Nanobody mutations against a molybdopterin synthase sulfur carrier subunit

The starting design is a nanobody that sits on the molybdopterin synthase sulfur carrier subunit from Bacillales, using its three CDR loops and part of its framework. Structures and changes in binding here are all computed, and none has been checked by experiment.

Target: MITVHYFARLRELTGKGEESLDRAPLTVEELLDWAEATYPGFGKETIHVAVNEEYARKEDVIQAGDVCAFIPPVSGG

Starting nanobody: QVQLVESGGGLVQAGGSLRLSCTASGRFSSDLEMAWFRQAPGKEREFLATVDWATGAAYYMDSVKGRFTISRDKGKNTVYLQMDSLKPEDTAVYYCTAVEFYGGVRIYWGQGTQVTVSS

Predicted starting complex, target first:
């Protein structure tokens, strides 16, 4: 079980501030793929992922109990 | 270290109003977002509303849209939740949260303030 947090436009898109997922272990890339498939318009190509408060690479592995955040870019202006 | 302190909770009759405040110690970076959540007994924590600190742009969940207003006062490092037309189902502990996007992602939570709406 992992926790994911949504911020900025992603809170509006998902209708959530956070949710729990029973999908660990998985890579950051796999998490992004899940989000893109689950929420139309997620725009994974522009989203950074933090794991336990630190930005992570796509190949990093997320373990049970980890806290993840999806971080969209600063809006266009 | 940032601390968030909520205040303004209490007991109120259905149809009434309350204004919650959440004051932060120190100043945040411009990459800051603040929000209100609530948790009723036996329920999962529910996201309610968020405000962008720099612009003041706000977003609301449908369950509170039109009844609740989130705002901020940058000079006081304070975010507010004005709650109008309160219903018994609004009874919960209300939590303020802040997130910083400087050097990483840091999420801060307040201790919560109880709101009880009697019928």
């Amino acid at each position: 079980m992992i926790t994911v947090h949504y911020f900025a436009r992603l809170r509006e898109l998902t209708g959530k501030g956070e949710e729990s997922l029973d999908r660990a272990p998985l890579t950051v890339e796999e998490l992004l793929d899940w989000a893109e498939a689950t929420y139309p318009g997620f725009g994974k190509e522009t989203i950074h992922v933090a794991v336990n408060e630190e930005y992570a690479r796509k190949e990093d592995v997320i373990q049970a109990g980890d806290v993840c955040a999806f971080i969209p870019p600063v809006s266009g202006g | 270290q940032v601390q968030l302190v909520e205040s303004g909770g209490g007991l109120v009759q259905a149809g009434g109003s309350l204004r919650l405040s959440c004051t932060a110690s120190g100043r945040f970076s411009s990459d800051l977002e603040m929000a209100w959540f609530r948790q009723a007994p036996g329920k999962e924590r529910e996201f309610l509303a968020t405000v962008d600190w720099a612009t003041g742009a706000a977003y609301y969940m449908d369950s509170v849209k039109g009844r609740f207003t989130i705002s901020r006062d940058k000079g006081k490092n304070t975010v507010y939740l004005q709650m109008d037309s309160l219903k018994p189902e609004d009874t919960a502990v209300y939590y303020c949260t802040a997130v910083e996007f400087y050097g990483g992602v840091r999420i801060y939570w307040g201790q919560g303030t109880q709101v009880t709406v009697s019928s």

Numbering is sequential along each chain, with no antibody scheme applied. The binder's CDR3 covers a largely hydrophobic patch around target F7 and I71, while binder E33 and T50 engage the helical target residue R11. Framework residues lie along target G15 to E18. Each trial mutates the parent, meaning the best design so far.

Trial 1 is V105K. This CDR3 valine rests against target F7, A50, Y55 and I71, and its backbone hydrogen-bonds to that of target E53. The predicted binding call is a loss. The variant has no reliable placement, probably because a long, charged side chain suits this compact hydrophobic site poorly.

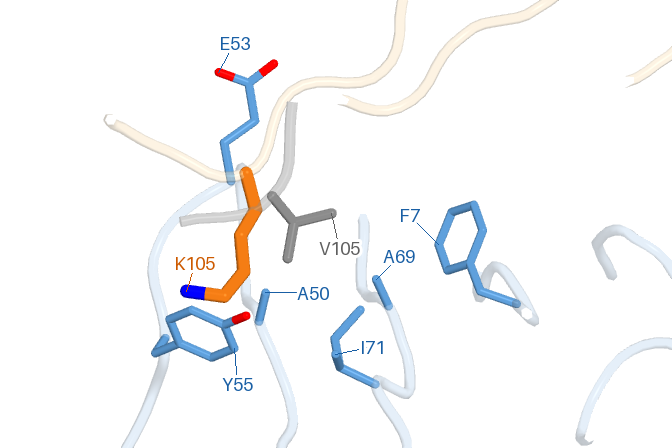
V105K laid onto the parent's pose near target F7, A50, Y55 and I71, with the old side chain gray, the new one orange and target residues blue. Dashes in these pictures mark polar contacts in a single prediction; the text goes by what most predictions agree on, which may be fewer bonds.

Trial 2 is E33D + I107V. In CDR1, E33 forms a salt bridge with target R11 and a hydrogen bond to the backbone of target A8; in CDR3, I107 touches target H5 and F7. My read is a probable drop in predicted affinity. The binding mode becomes uncertain. Both side chains are shorter and may fall short of their partners, but their effects cannot be separated.

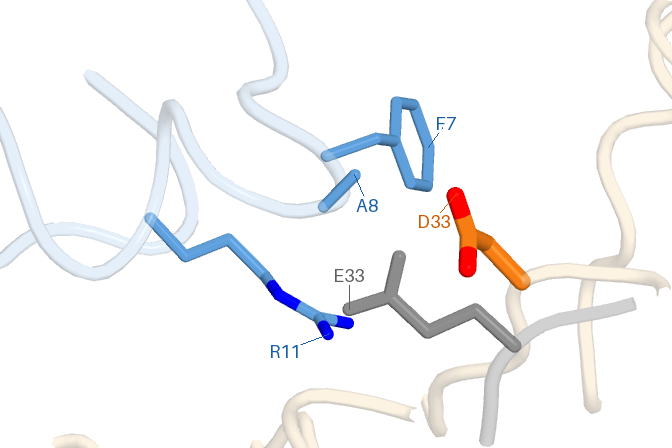
E33D beside target F7, A8 and R11.

Trial 3 is D52E + V99D. D52 in CDR2 has no consistent target contact, and V99 in CDR3 touches target F7. The predicted effect on binding is strongly favorable, and this becomes the parent. E52 hydrogen-bonds to target S75, including its backbone, while D99 stays against F7 and adds a salt bridge to target R11. The pose shifts, bringing binder E33 and Y59 onto target A8 and loosening framework contacts with target G15, G17 and E18. Extra reach at 52 and a complementary charge at 99 could both help, though this trial isolates neither.

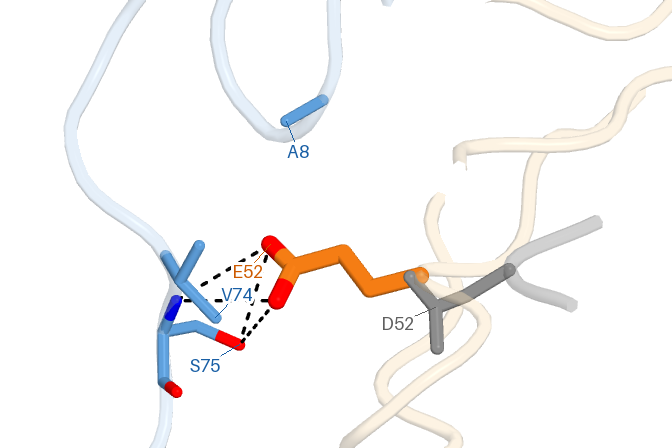
D52E with target A8, V74 and S75.

Trial 4 is E52R, at the glutamate that hydrogen-bonds to target S75. Think of it as a large predicted downgrade to binding. No dependable pose emerges. Arginine's side chain donates hydrogen bonds where glutamate's accepts them, so it probably cannot reproduce the pairing.

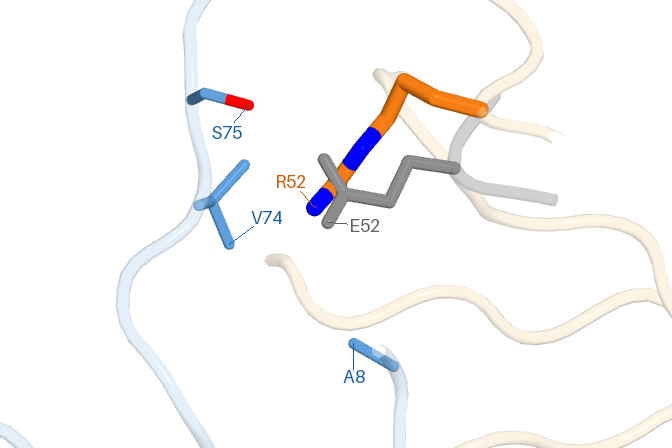
E52R near target A8, V74 and S75.

Trial 5 is I107L, at the CDR3 isoleucine lying against target H5 and F7. The computed call is a large loss in binding, and the nanobody's position is left unresolved. Leucine has the same volume but branches farther from the backbone, which suggests that shape matters here.

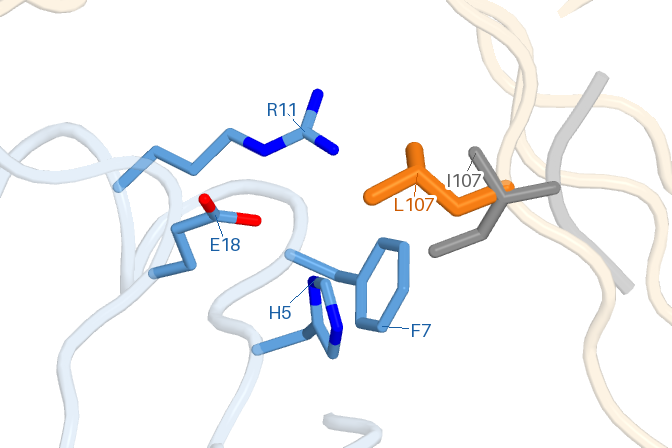
I107L among target H5, F7, R11 and E18.

Trial 6 is G104R. This CDR3 glycine only grazes target A50, E53, E54, Y55 and I71. I read the prediction as a probable gain in affinity, and the mutation is carried forward. R104 itself merely brushes target E53. Nearby, binder V105 regains contact with target A50 and Y55, and a backbone hydrogen bond to Y55 passes from binder G103 to F101. Replacing a flexible glycine may settle the loop, and a positive charge may suit the acidic surroundings.

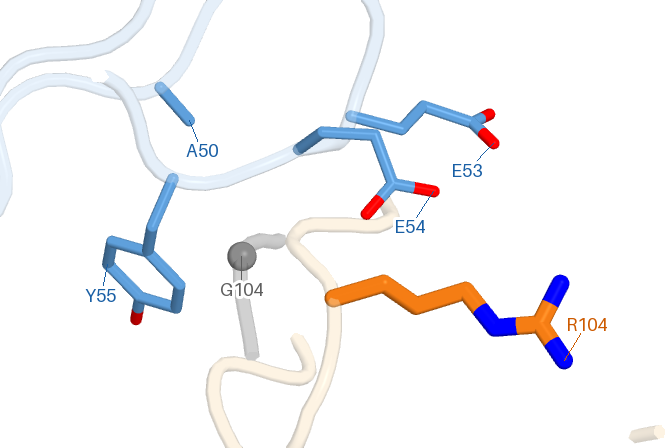
G104R near target A50, E53, E54 and Y55.

Trial 7 is E33Q. The CDR1 glutamate now touches target F7 and A8, hydrogen-bonds to the A8 backbone and pairs with target R11. The modelled effect on binding is strongly detrimental, with no trustworthy pose. Glutamine keeps the length without the charge, and the aspartate in trial 2 keeps the charge without the length, so the site plausibly needs both.

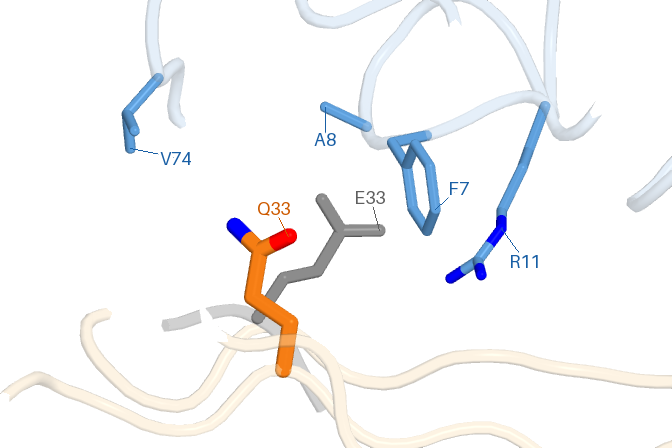
E33Q with target F7, A8, R11 and V74.

Trial 8 is T55H + Y59E, both in CDR2. T55 lightly touches target V74 and S75, while Y59 lies across target A8, R9 and E12. Count the pair as a major downgrade to predicted binding. The complex cannot be placed with confidence. Glutamate removes a broad ring and puts negative charge near target E12, but the bulkier histidine could also be responsible.

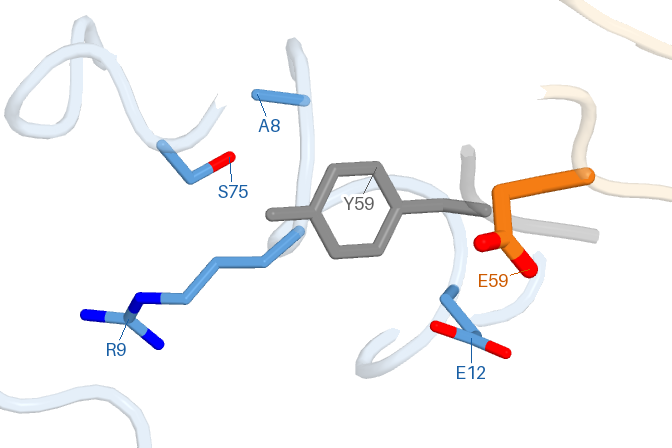
Y59E near target A8, R9, E12 and S75.

Trial 9 is T50W + V105L. T50 in CDR2 touches target A8 and R11 and hydrogen-bonds to R11; V105 sits among target F7, A50, Y55 and I71. The predicted call is a heavy loss of binding, and the pose is undetermined. Both replacements add bulk in occupied places, and tryptophan also removes the threonine hydroxyl, so either could disrupt the fit.

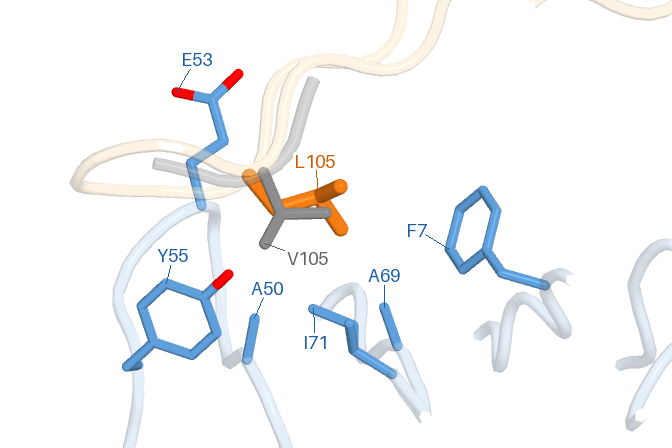
V105L among target F7, A50, E53, Y55 and I71.

Trial 10 is V105L alone, changing the valine in that same hydrophobic site. My read is that predicted affinity probably falls a long way. L105 keeps target F7, A50 and I71 and the backbone bond to target E53, but loses target Y55. Binder R106 loses its salt bridge to E53, and binder K65 leaves target E12. Together with the lysine result, this suggests a space sized for valine. Leucine is enough for a large loss, so trial 9 says little about T50W.

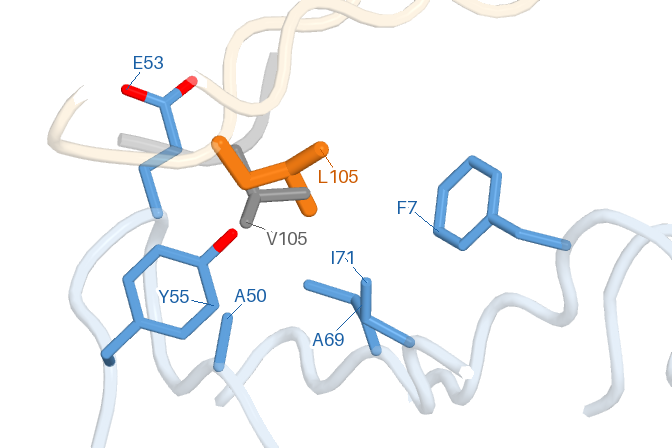
V105L with target F7, A50, E53, Y55 and I71.

Trial 11 is A35S + D99N. A35 in CDR1 only skims target R11, whereas D99 forms a salt bridge with it and touches target F7. The computed effect on binding is sharply unfavorable. S35 gains a hydrogen bond to R11, and N99 keeps F7 but loses the bridge. A neutral hydrogen bond may be a poor trade for the charge pair, although neither mutation is tested alone.

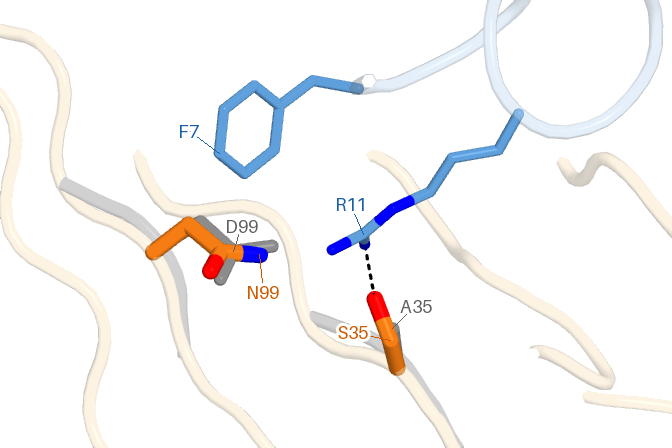
D99N + A35S beside target F7 and R11.

Trial 12 is Y59F, which takes the hydroxyl off the CDR2 ring covering target A8, R9 and E12. Think of this as a steep downgrade in modelled binding. F59 touches target R11 and E12 instead, binder E33 loses its close fit against target F7 and A8, and the framework recovers its starting contacts with target G15, G17 and E18. The full tyrosine may help hold the shifted pose, though no hydrogen bond from its hydroxyl is seen to explain why.

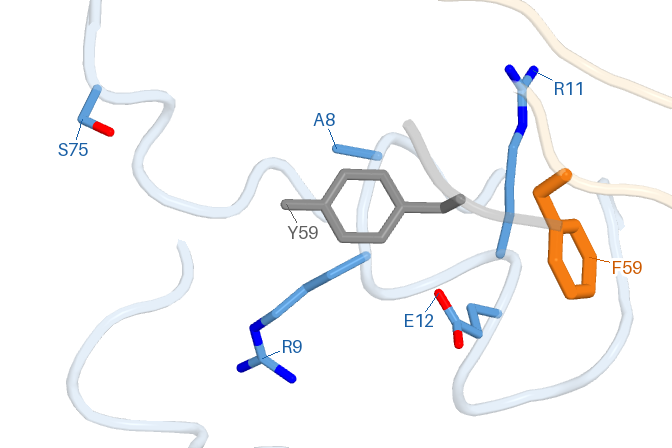
Y59F near target A8, R9, R11 and E12.

Trial 13 is Y59N, again replacing the tyrosine over target A8, R9 and E12. The binding call is a large predicted loss, with no clear placement. A small polar group probably cannot cover this surface. Since phenylalanine also fares badly, the site seems to favor the ring and hydroxyl together.

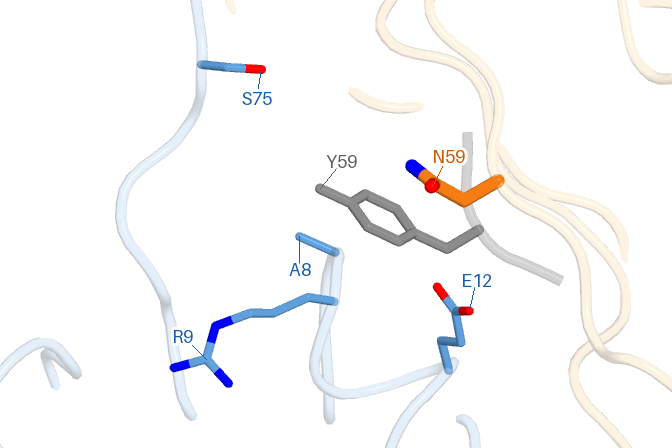
Y59N near target A8, R9, E12 and S75.

Trial 14 is L32D, at a CDR1 leucine with no consistent target contact. I read this as a probable rise in predicted affinity, and it becomes the parent. D32 has no lasting contact either. Binder R45 loses its salt bridge to target E18, binder F47 leaves target K16, and binder T50 leaves target A8. The contacts do not explain the gain; an indirect effect on loop shape is possible.

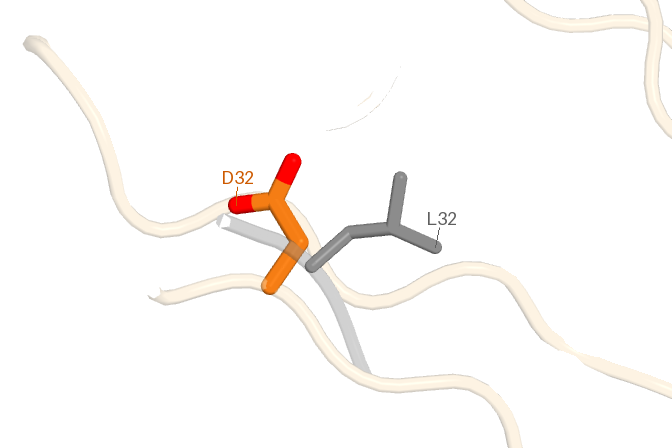
L32D, with no target residue close enough to be drawn.

Trial 15 is D99Q, at the CDR3 aspartate that touches target F7 and pairs with target R11. The predicted effect on binding is detrimental. Q99 keeps F7 but offers R11 a hydrogen bond in place of the salt bridge. Binder T50 gains contact with target A8 and R11, while binder V105 loses F7. As with asparagine, the missing negative charge is a likely cause.

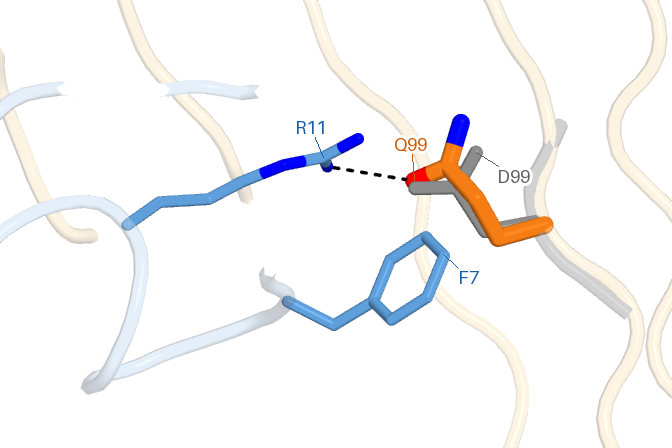
D99Q beside target F7 and R11.

Trial 16 is F101G + V105L, both in CDR3. F101 rests on target F7 and I71, with a backbone hydrogen bond to target Y55, and V105 shares those partners. Consider the pair a large downgrade to predicted binding. No convincing pose is found. Losing the ring probably uncovers the hydrophobic patch, but V105L is already costly alone, so the glycine's share is unknown.

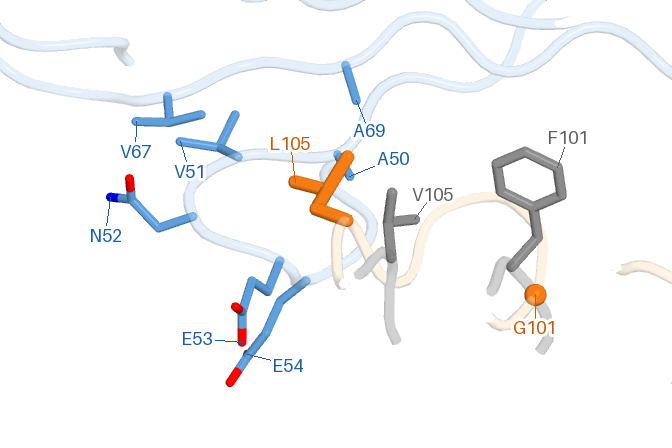
V105L + F101G laid onto the parent's pose, with target A50, V51, N52, E53 and E54.

Trial 17 is F101Y, adding a hydroxyl to the ring that sits on target F7 and I71. The computed call is a large loss in binding, and the pose becomes unreliable. The hydroxyl may crowd the site or be buried without a partner.

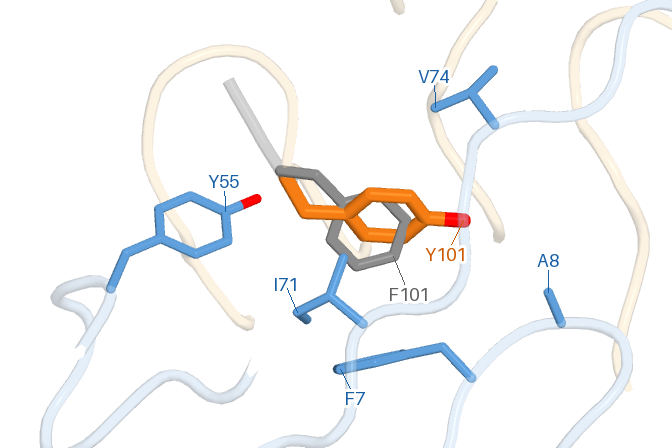
F101Y near target F7, A8, Y55, I71 and V74.

The best design overall is the trial 14 variant, carrying L32D + D52E + V99D + G104R. It is predicted to bind far better than the start, and its interface is modelled with confidence.

Final nanobody: QVQLVESGGGLVQAGGSLRLSCTASGRFSSDDEMAWFRQAPGKEREFLATVEWATGAAYYMDSVKGRFTISRDKGKNTVYLQMDSLKPEDTAVYYCTADEFYGRVRIYWGQGTQVTVSS

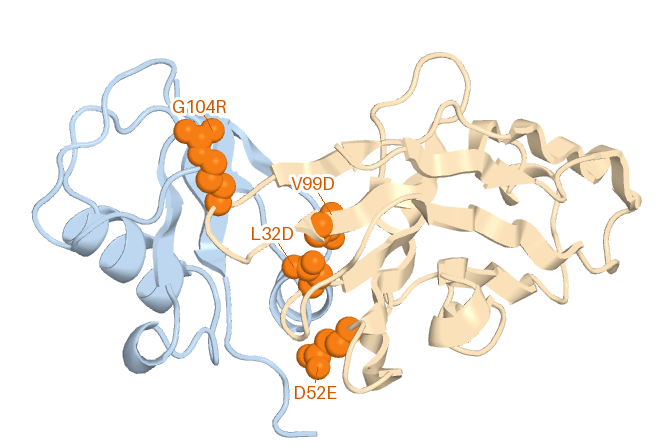
The final complex, with the target pale blue, the binder pale orange and side chains that differ from the start as orange spheres.

Against this target, the predictions favor closely fitted hydrophobic side chains around target F7: phenylalanine at binder 101, valine at 105 and isoleucine at 107. They favor negative charge around target R11, from glutamate at binder 33 and aspartate at 99, with binder T50 adding a hydrogen bond. Glutamate at binder 52 reaches target S75, and tyrosine at 59 covers target A8, R9 and E12. At the edges, binder R106 and K65 pair with target E53 and E12. Arginine at binder 104 and aspartate at 32 are also favored, apparently for indirect reasons.

The predictions argue against neutralizing the acids beside target R11, reversing the charge at binder 52, or adding bulk or polarity over the hydrophobic patch. Even conservative swaps at the contact positions, such as I107L, V105L, Y59F and F101Y, carry large predicted costs.